The target is precorrin-2 dehydrogenase from Chlorobiales.

Target sequence: MVFLPVNIRIDGRKLLFVGGGSIAMHKIQTVERFTGDITVLAPEIDPRLEDKGFTLVWKAYEPSDLEDVVLVYAATGNDELNRRIRDDARARGILVNVVDSRELSDFISPAVLKQDDMTIAVSSDGRNARKSVEWRNRLQDLLDRGEL

Starting minibinder sequence: KSYEELSAMRKFELGKKRLKELFAEYKEELKEVLATSKDDFEELANPAFKKADDKYFEVMGGAEDYVGFKDFLKEWLEEN

Here is the predicted structure of the unmutated complex.
């Protein structure tokens, strides 16, 4: 599997997270550094998500929930539901991330470091995520010392 | 040195160590939750499992390619 590093324009676009537990929260952690225009859809949503200014939708997933979505995260604890969301998204030409499955995903997130208007992204195409996190932390240390 | 003064790499190594100490403290309970729970909401209803998940998130969060908490815990259980 091969992934291409790109910047995707997301302003004015709908980003949907299907899932409201810790799995969804893990993926939101990176995205919320770039935008607050996040929709979280699940029958149950972790209270820690309620004070962040996101759009919260307490319901079970239906294919119509993909209307006007540019990126969807299938972030439930249910593998069968996540696969269904992926299939629905692909049928509509929507890019899907299936949480913890790069094999099922159209896109993945790197380890991200942001400072001012600069972004550094470290990726191994999911082959060595621990090394990607380590490299980001080393780069953070260089930034903290003024050596970048 | 206080924790706030540590480099990002040192904080990461300490966080991983503390995470594994938490796994060891609750090892049998965490194993049982993985074996018996039907979904992530039932898993996270267990206080030890939620505590371990929150610590994992603190240490390892942010990288999408990263093996999720459950896979990280399963790997640790296989080795210990």
């Amino acid at each position: 599997m091969v992934f291409l590093p790109v910047n995707i324009r997301i302003d004015g676009r709908k980003l949907l997270f299907v899932g409201g537990g810790s799995i969804a929260m893990h993926k939101i952690q990176t995205v919320e550094r770039f935008t607050g225009d996040i929709t979280v859809l699940a029958p149950e949503i972790d209270p820690r998500l309620e004070d962040k200014g996101f759009t919260l939708v307490w319901k079970a997933y239906e294919p119509s929930d993909l209307e006007d979505v540019v990126l969807v995260y299938a972030a439930t604890g249910n593998d069968e539901l996540n696969r269904r969301i992926r299939d629905d998204a692909r049928a509509r030409g929507i890019l899907v991330n299936v949480v913890d499955s790069r094999e099922l995903s159209d896109f993945i997130s790197p380890a991200v470091l942001k400072q001012d208007d600069m972004t550094i992204a470290v990726s191994s195409d999911g082959r060595n995520a621990r090394k990607s996190v380590e490299w980001r932390n080393r780069l953070q240390d260089l930034l903290d010392r003024g050596e970048l | 040195k206080s924790y706030e003064e540590l480099s990002a790499m040192r904080k990461f190594e300490l966080g991983k160590k503390r995470l594994k100490e938490l796994f060891a403290e609750y090892k049998e309970e965490l194993k049982e939750v993985l074996a018996t729970s039907k979904d992530d909401f039932e898993e996270l209803a267990n206080p030890a499992f939620k505590k371990a998940d929150d610590k994992y998130f603190e240490v390892m969060g942010g990288a999408e390619d990263y093996v999720g908490f459950k896979d990280f815990l399963k790997e640790w259980l296989e080795e210990n």

All structures and binding outcomes here are computed predictions, with no measurements behind them.

## Variant 1

What is the impact of Phe41Asn/Gly61Thr/Gly62Ala on binding strength?

Result: Predicted binding strength decreases, so the start remains the working design. Binder Phe41 originally rests against target Glu44, and both loop glycines graze target Gln29 and Arg136. Added side chains may strain that loop, but the variant cannot be placed reliably, leaving the cause open.

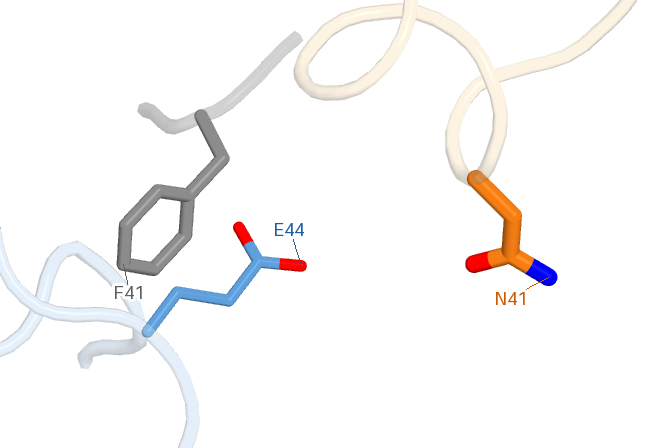
Phe41Asn is overlaid on the earlier pose near target Glu44, with the old side chain gray, the new one orange and the target blue. Throughout, dashed lines are the polar contacts of just the one model drawn; only those that persist from model to model count as bonds in the text.

## Variant 2

Would Asp40Ser/Asp53Tyr/Glu64Asp make the binder bind any differently?

Result: Yes, far more strongly in the prediction, and this becomes the working design. Ser40 trades contact with target Ile23 for hydrogen bonds to Gly77 and Asp100. Tyr53 covers target Ser22, Ile23 and His26, a surface the short aspartate hardly reaches, and hydrogen-bonds to His26. Asp64 leaves target Lys27 and Ser109 for a salt bridge with Arg102. The whole binder also shifts, and no single substitution can take the credit.

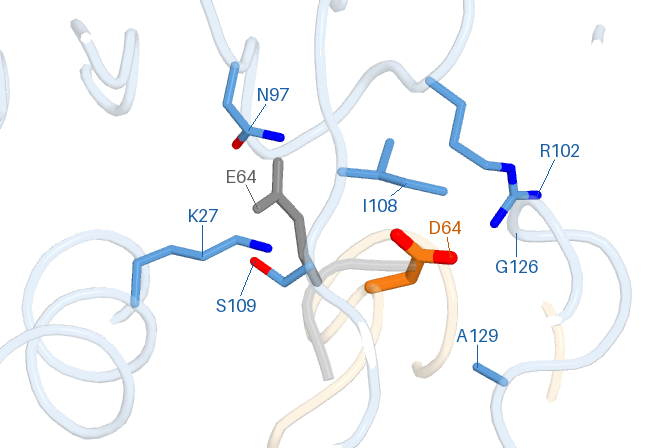
Glu64Asp is shown with target Lys27, Arg102 and Ser109.

## Variant 3

Would Asp39Tyr/Gly62Leu disrupt binding?

Result: No, modelled binding looks undisturbed, and the working design stays. Tyr39 exchanges a like-charge contact with target Asp79 for contacts with Asn78 and Glu80, while Leu62 reaches target Gln29. Binder Ser40 loses its hydrogen bond to target Asp100, possibly offsetting these gains.

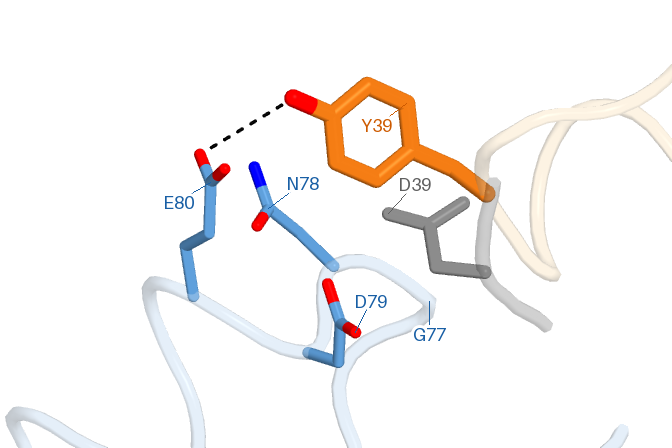
Asp39Tyr is shown with target Asn78, Asp79 and Glu80.

## Variant 4

If Asp39Leu/Ser40Ala/Asp64Ser were made, would binding suffer?

Result: No, it is predicted to hold steady, and nothing is carried forward. Ala40 lacks the hydroxyl but keeps the backbone hydrogen bond to target Gly77, and Ser64 gives up the salt bridge to target Arg102. Removing the acid at binder position 39, beside target Asp79, may compensate.

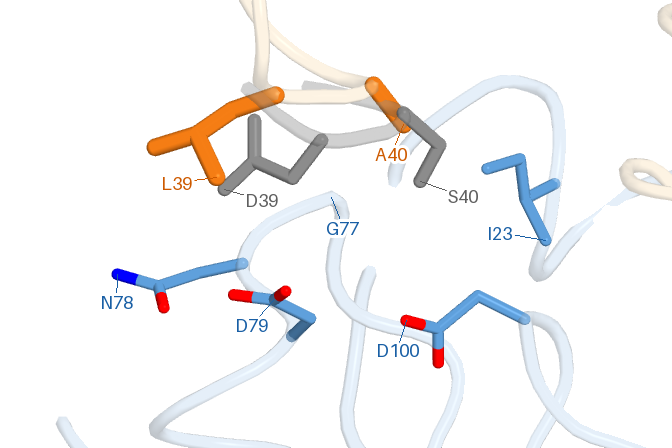
Ser40Ala and Asp39Leu are shown with target Gly77, Asp79 and Asp100.

## Variant 5

Would ordering Phe41Lys/Phe72Tyr give a better binder?

Result: Yes, a better binder is predicted, and it becomes the working design. Lys41 keeps the backbone hydrogen bond to target Gly77, and Tyr72 still lies against target Arg130. Binder Ser40 gains packing with target Asp100, but the contacts otherwise do little to explain the improvement.

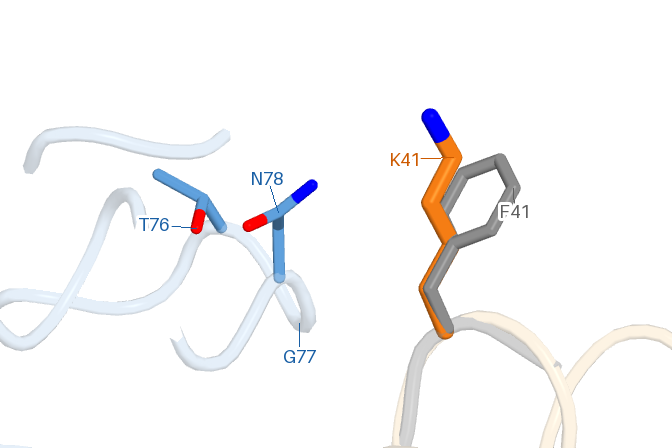
Phe41Lys is shown with target Thr76, Gly77 and Asn78.

## Variant 6

Does Lys50Met/Phe57Ser/Val67Asn compromise recognition of the target?

Result: No, predicted recognition is unaffected, and the working design stands. Met50 removes a positive charge near target Arg48 and touches Ser22. Ser57 hydrogen-bonds to target His26 but loses Gln29, while Asn67 swaps packing along target Asp100 to Arg102 for a bond to the Asp100 backbone. New polar contacts may balance lost packing.

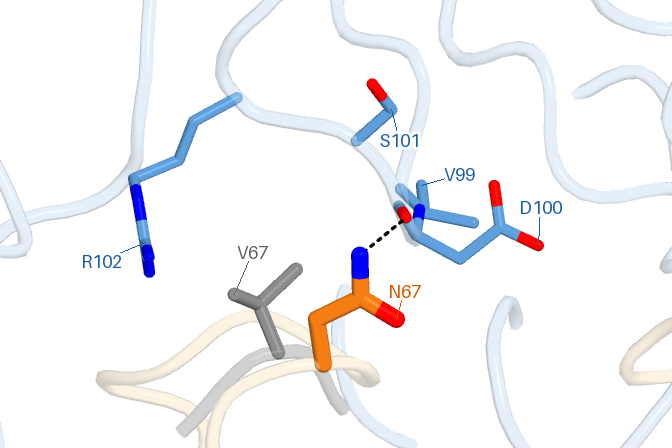
Val67Asn is shown with target Asp100, Ser101 and Arg102.

## Variant 7

How does Phe57Asn/Asp65Trp/Tyr66Ile affect binding strength?

Result: Computed binding strength decreases, and the variant is set aside. Asn57 contacts target His26 much as the tolerated serine does, which points toward the helix 4 substitutions. There, Trp65 adds bulk against target Val99, Ser101, Arg102 and Ile108, while Ile66 keeps target Asp100 but loses Ile23. Either could be responsible.

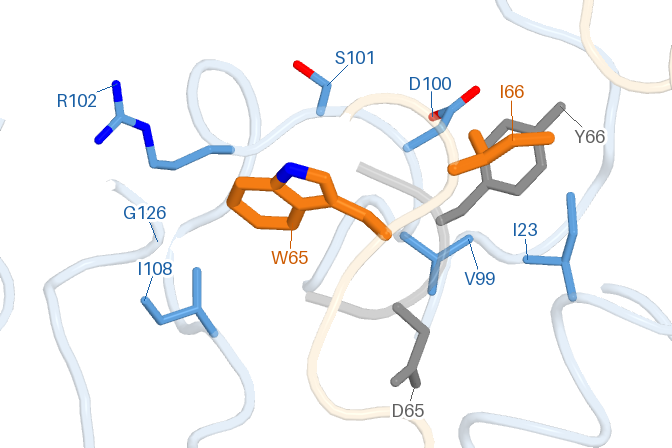
Asp65Trp and Tyr66Ile are shown with target Ile23, Asp100, Arg102 and Ile108.

## Variant 8

Would Asp54Pro/Tyr66Arg/Val67Met bind any differently from the working design?

Result: Yes, it is predicted to bind far more weakly and is dropped. Arg66 forms salt bridges with target Asp79 and Asp100 but loses the tyrosine's contact with Ile23. Met67 gives up most of valine's packing, and proline, lacking a backbone NH, probably disturbs binder helix 3. The new charge pairs apparently cannot cover these costs.

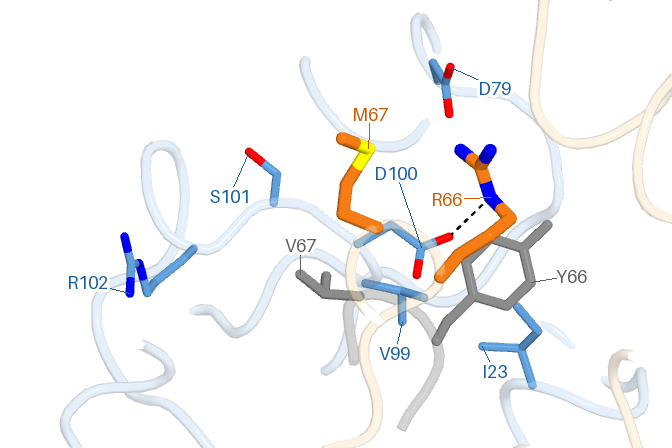
Tyr66Arg and Val67Met are shown with target Ile23, Asp79 and Asp100.

## Variant 9

Would Lys38Ala/Ala63Thr/Tyr72Leu disrupt binding?

Result: No, binding looks undisturbed in the model, and none is kept. Position 38 stays peripheral, and Thr63 retains target Ala111 while adding a backbone hydrogen bond to Lys27. Leu72 loses the ring's contact with target Arg130, which seems dispensable or compensated.

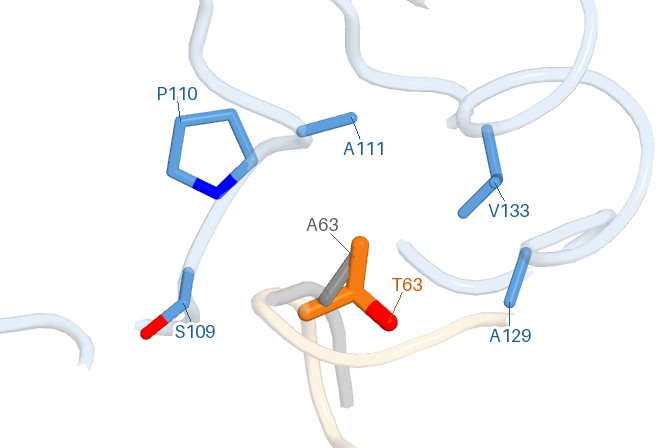
Ala63Thr is shown with target Ser109, Pro110 and Ala111.

## Variant 10

If Lys38Arg/Asp54Glu/Val67Leu were made, would binding suffer?

Result: No, it is expected to hold steady, leaving the working design unchanged. Arg38 and Glu54 preserve their charges at the edge of the interface. Leu67 covers target Asp100, Ser101 and Arg102 as valine does, suggesting that either branched side chain fits.

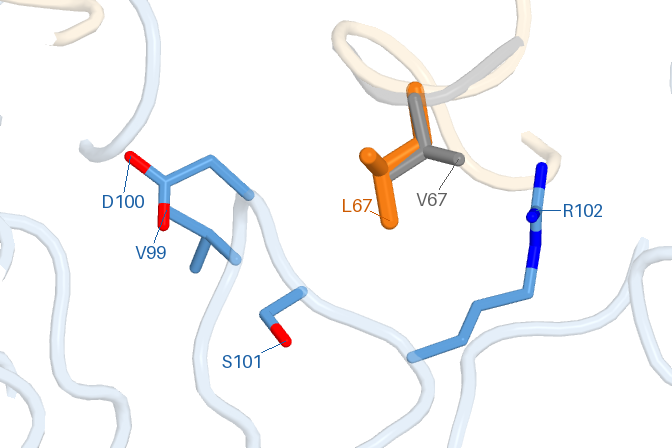
Val67Leu is shown with target Asp100, Ser101 and Arg102.

## Variant 11

Would ordering Asp39Pro/Asp64Asn give a better binder?

Result: No, a worse binder is predicted, and it is not kept. Pro39 loses packing against target Gly77 and Asp79 and a hydrogen bond to the Asp79 backbone, while neighbouring Ser40 releases target Asp100. Asp64 only grazes the target in the current working design, as does Asn64. Since tyrosine and leucine are tolerated at 39, proline's rigid backbone is a plausible cause.

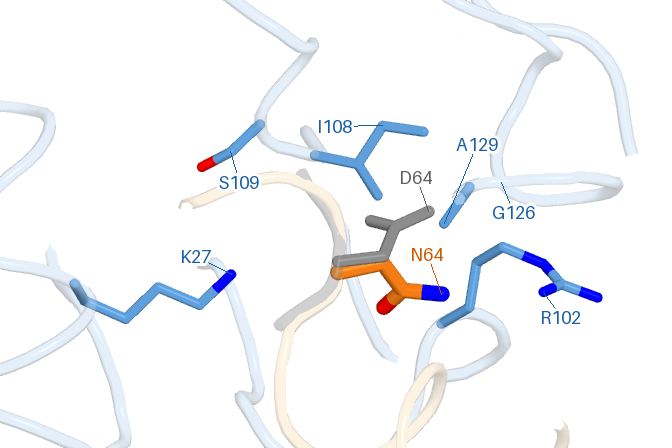
Asp64Asn is shown with target Lys27, Arg102 and Gly126.

## Variant 12

Does Ser7Arg/Gly62Trp compromise recognition?

Result: Yes, predicted recognition is severely compromised, and the working design stays. Neither position makes much contact before or after, yet binder Ala8 loses its hold on target Asn137, Gln140 and Asp141. Leucine is tolerated at 62, so the bulkier tryptophan, or the arginine next to Ala8, may displace helix 1.

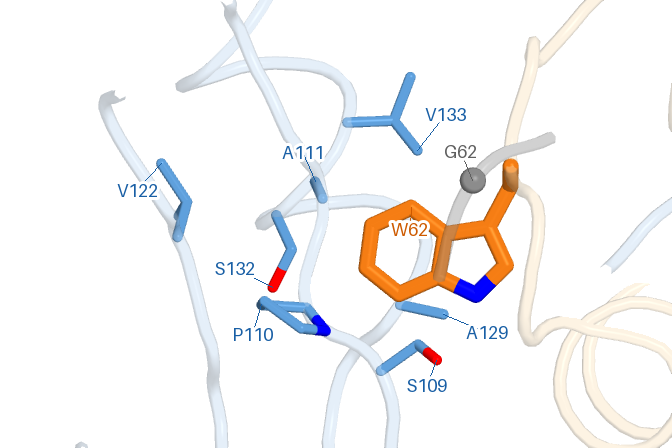
Gly62Trp is shown with target Ser109, Pro110 and Ala111.

## Variant 13

What does Ala8Leu/Val59Met/Asp64Glu do to binding strength?

Result: Predicted strength is essentially unaffected, and nothing is adopted. Met59 reaches target Arg130, and Glu64 forms a salt bridge with target Lys27. Leu8 keeps target Asn137 and Gln140, but the binder loses backbone hydrogen bonds to target Asp141 and Arg136, perhaps cancelling the gains.

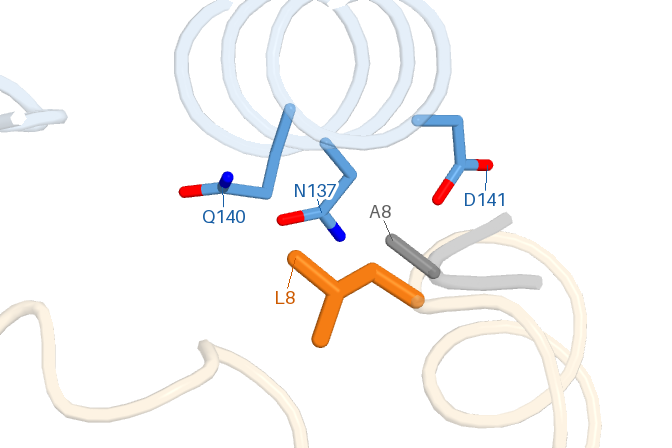
Ala8Leu is shown with target Asn137, Gln140 and Asp141.

## Variant 14

Would Leu44Met/Met60Val make the binder bind any differently?

Result: No, essentially no differently in the model, so the working design remains. Met44 still meets target Ile23, and Val60 keeps target Arg130 while adding Val133. Both sites seem to accept another hydrophobic shape.

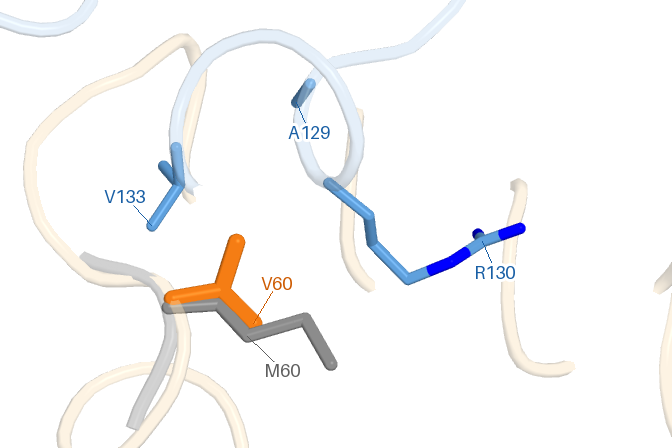
Met60Val is shown with target Ala129, Arg130 and Val133.

## Variant 15

Would Phe57Tyr/Asp65Val disrupt binding?

Result: No, computed binding looks undisturbed, and neither is kept. Tyr57 preserves ring packing against target His26 and Gln29 and adds a hydrogen bond to Gln29, which may merely replace one with water. Val65 loses only glancing contacts with target His26 and Lys27.

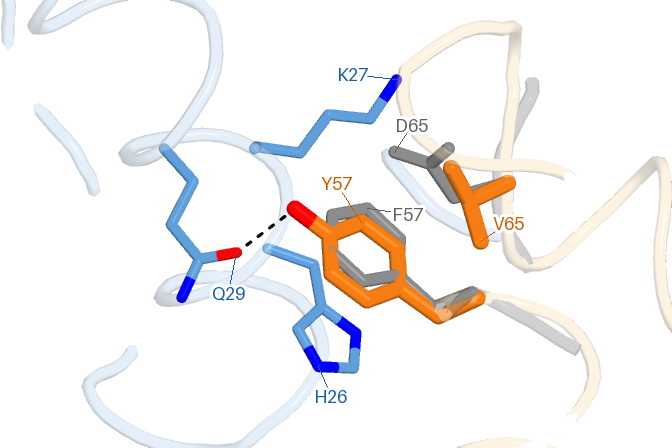
Phe57Tyr and Asp65Val are shown with target His26, Lys27 and Gln29.

## Variant 16

If Lys16Glu/Asp64Glu were made, would binding suffer?

Result: No, predicted binding actually improves, and this becomes the working design. Lys16 in helix 1 has no stable partner, whereas Glu16 forms a salt bridge with target Arg130. Glu64, one carbon longer than aspartate, pairs with target Arg102, touches Ile108 and makes a backbone hydrogen bond with Ser109. Both acids suit these basic sites, though Glu64 brings no net gain in variant 13 and neither is tested alone.

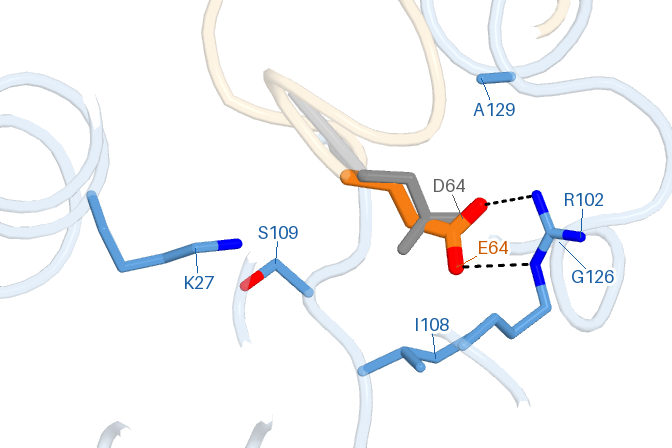
Asp64Glu is shown with target Arg102, Ile108 and Ser109.

## Variant 17

Would ordering Lys38Asp/Lys50Arg give a better binder?

Result: No, an equivalent binder is predicted, and the working design stands. Lys38 only brushes target Asp79, and Lys50 sits near the like-charged target Arg48. Neither replacement makes a lasting contact, suggesting that these positions contribute little.

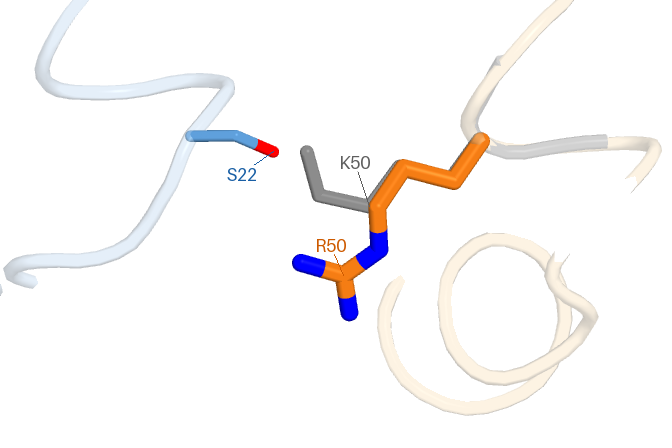
Lys50Arg is shown with target Ser22.

## Variant 18

Does Phe12Tyr/Ser40Phe compromise recognition?

Result: Yes, modelled recognition is compromised, and the variant is dropped. Phe40 spreads across target Ile23, Ala75 to Gly77, Val99 and Asp100 but cannot make serine's hydrogen bond to Asp100. Alanine is tolerated here, so bulk is a likelier problem than the missing hydroxyl. Tyr12 may contribute too, trading packing against target Arg130 and Glu134 for a hydrogen bond to Arg130.

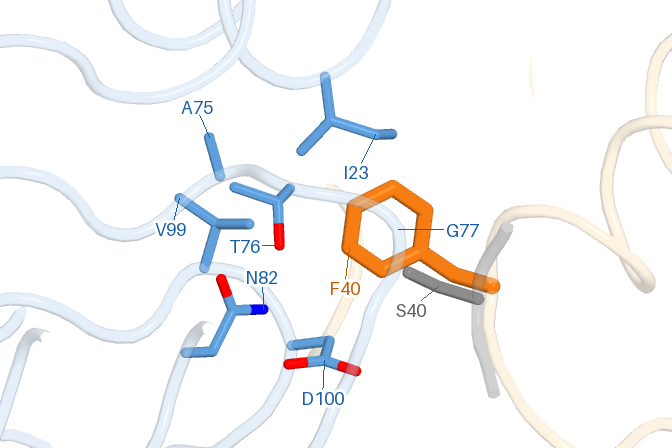
Ser40Phe is shown with target Ile23, Gly77, Val99 and Asp100.

## The final design

Variant 16 is the best overall and is predicted to bind far better than the start. It carries Lys16Glu/Asp40Ser/Phe41Lys/Asp53Tyr/Phe72Tyr, with position 64 back at its starting glutamate.

Final sequence: KSYEELSAMRKFELGEKRLKELFAEYKEELKEVLATSKDSKEELANPAFKKAYDKYFEVMGGAEDYVGFKDYLKEWLEEN

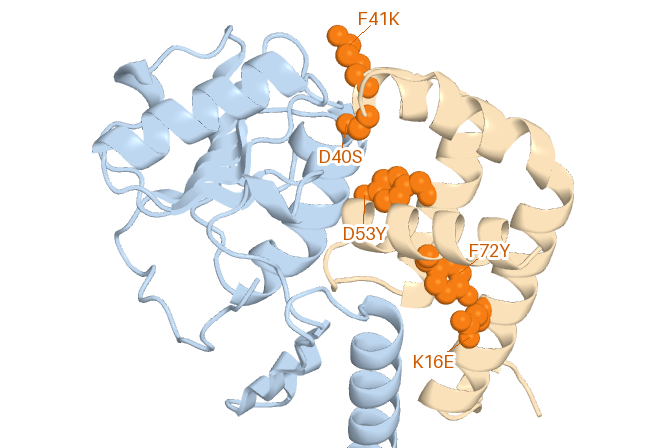
The final complex shows the target in pale blue and the binder in pale orange, with side chains that differ from the start as orange spheres.

## What this target wants

The predictions favor a binder that covers target Ile23 and His26 with aromatic and hydrophobic side chains, particularly Tyr53 and Tyr66, supported by leucine or methionine at 44. They favor a small residue at binder position 40 beside target Asp100, a backbone hydrogen bond from 41 to target Gly77, and glutamates at 16 and 64 facing target Arg130 and Arg102. Binder Ala8, Met9 and Phe12 supply nonpolar packing along the target helix from Arg130 to Asp141.

Binder positions 38, 50 and 57 appear permissive. The predictions disfavor variants with proline at 39 or 54, large rings at 40, 62 or 65, a nonaromatic residue at 66, or both Gly61 and Gly62 replaced. Each preference is an inference from substitutions made in combination.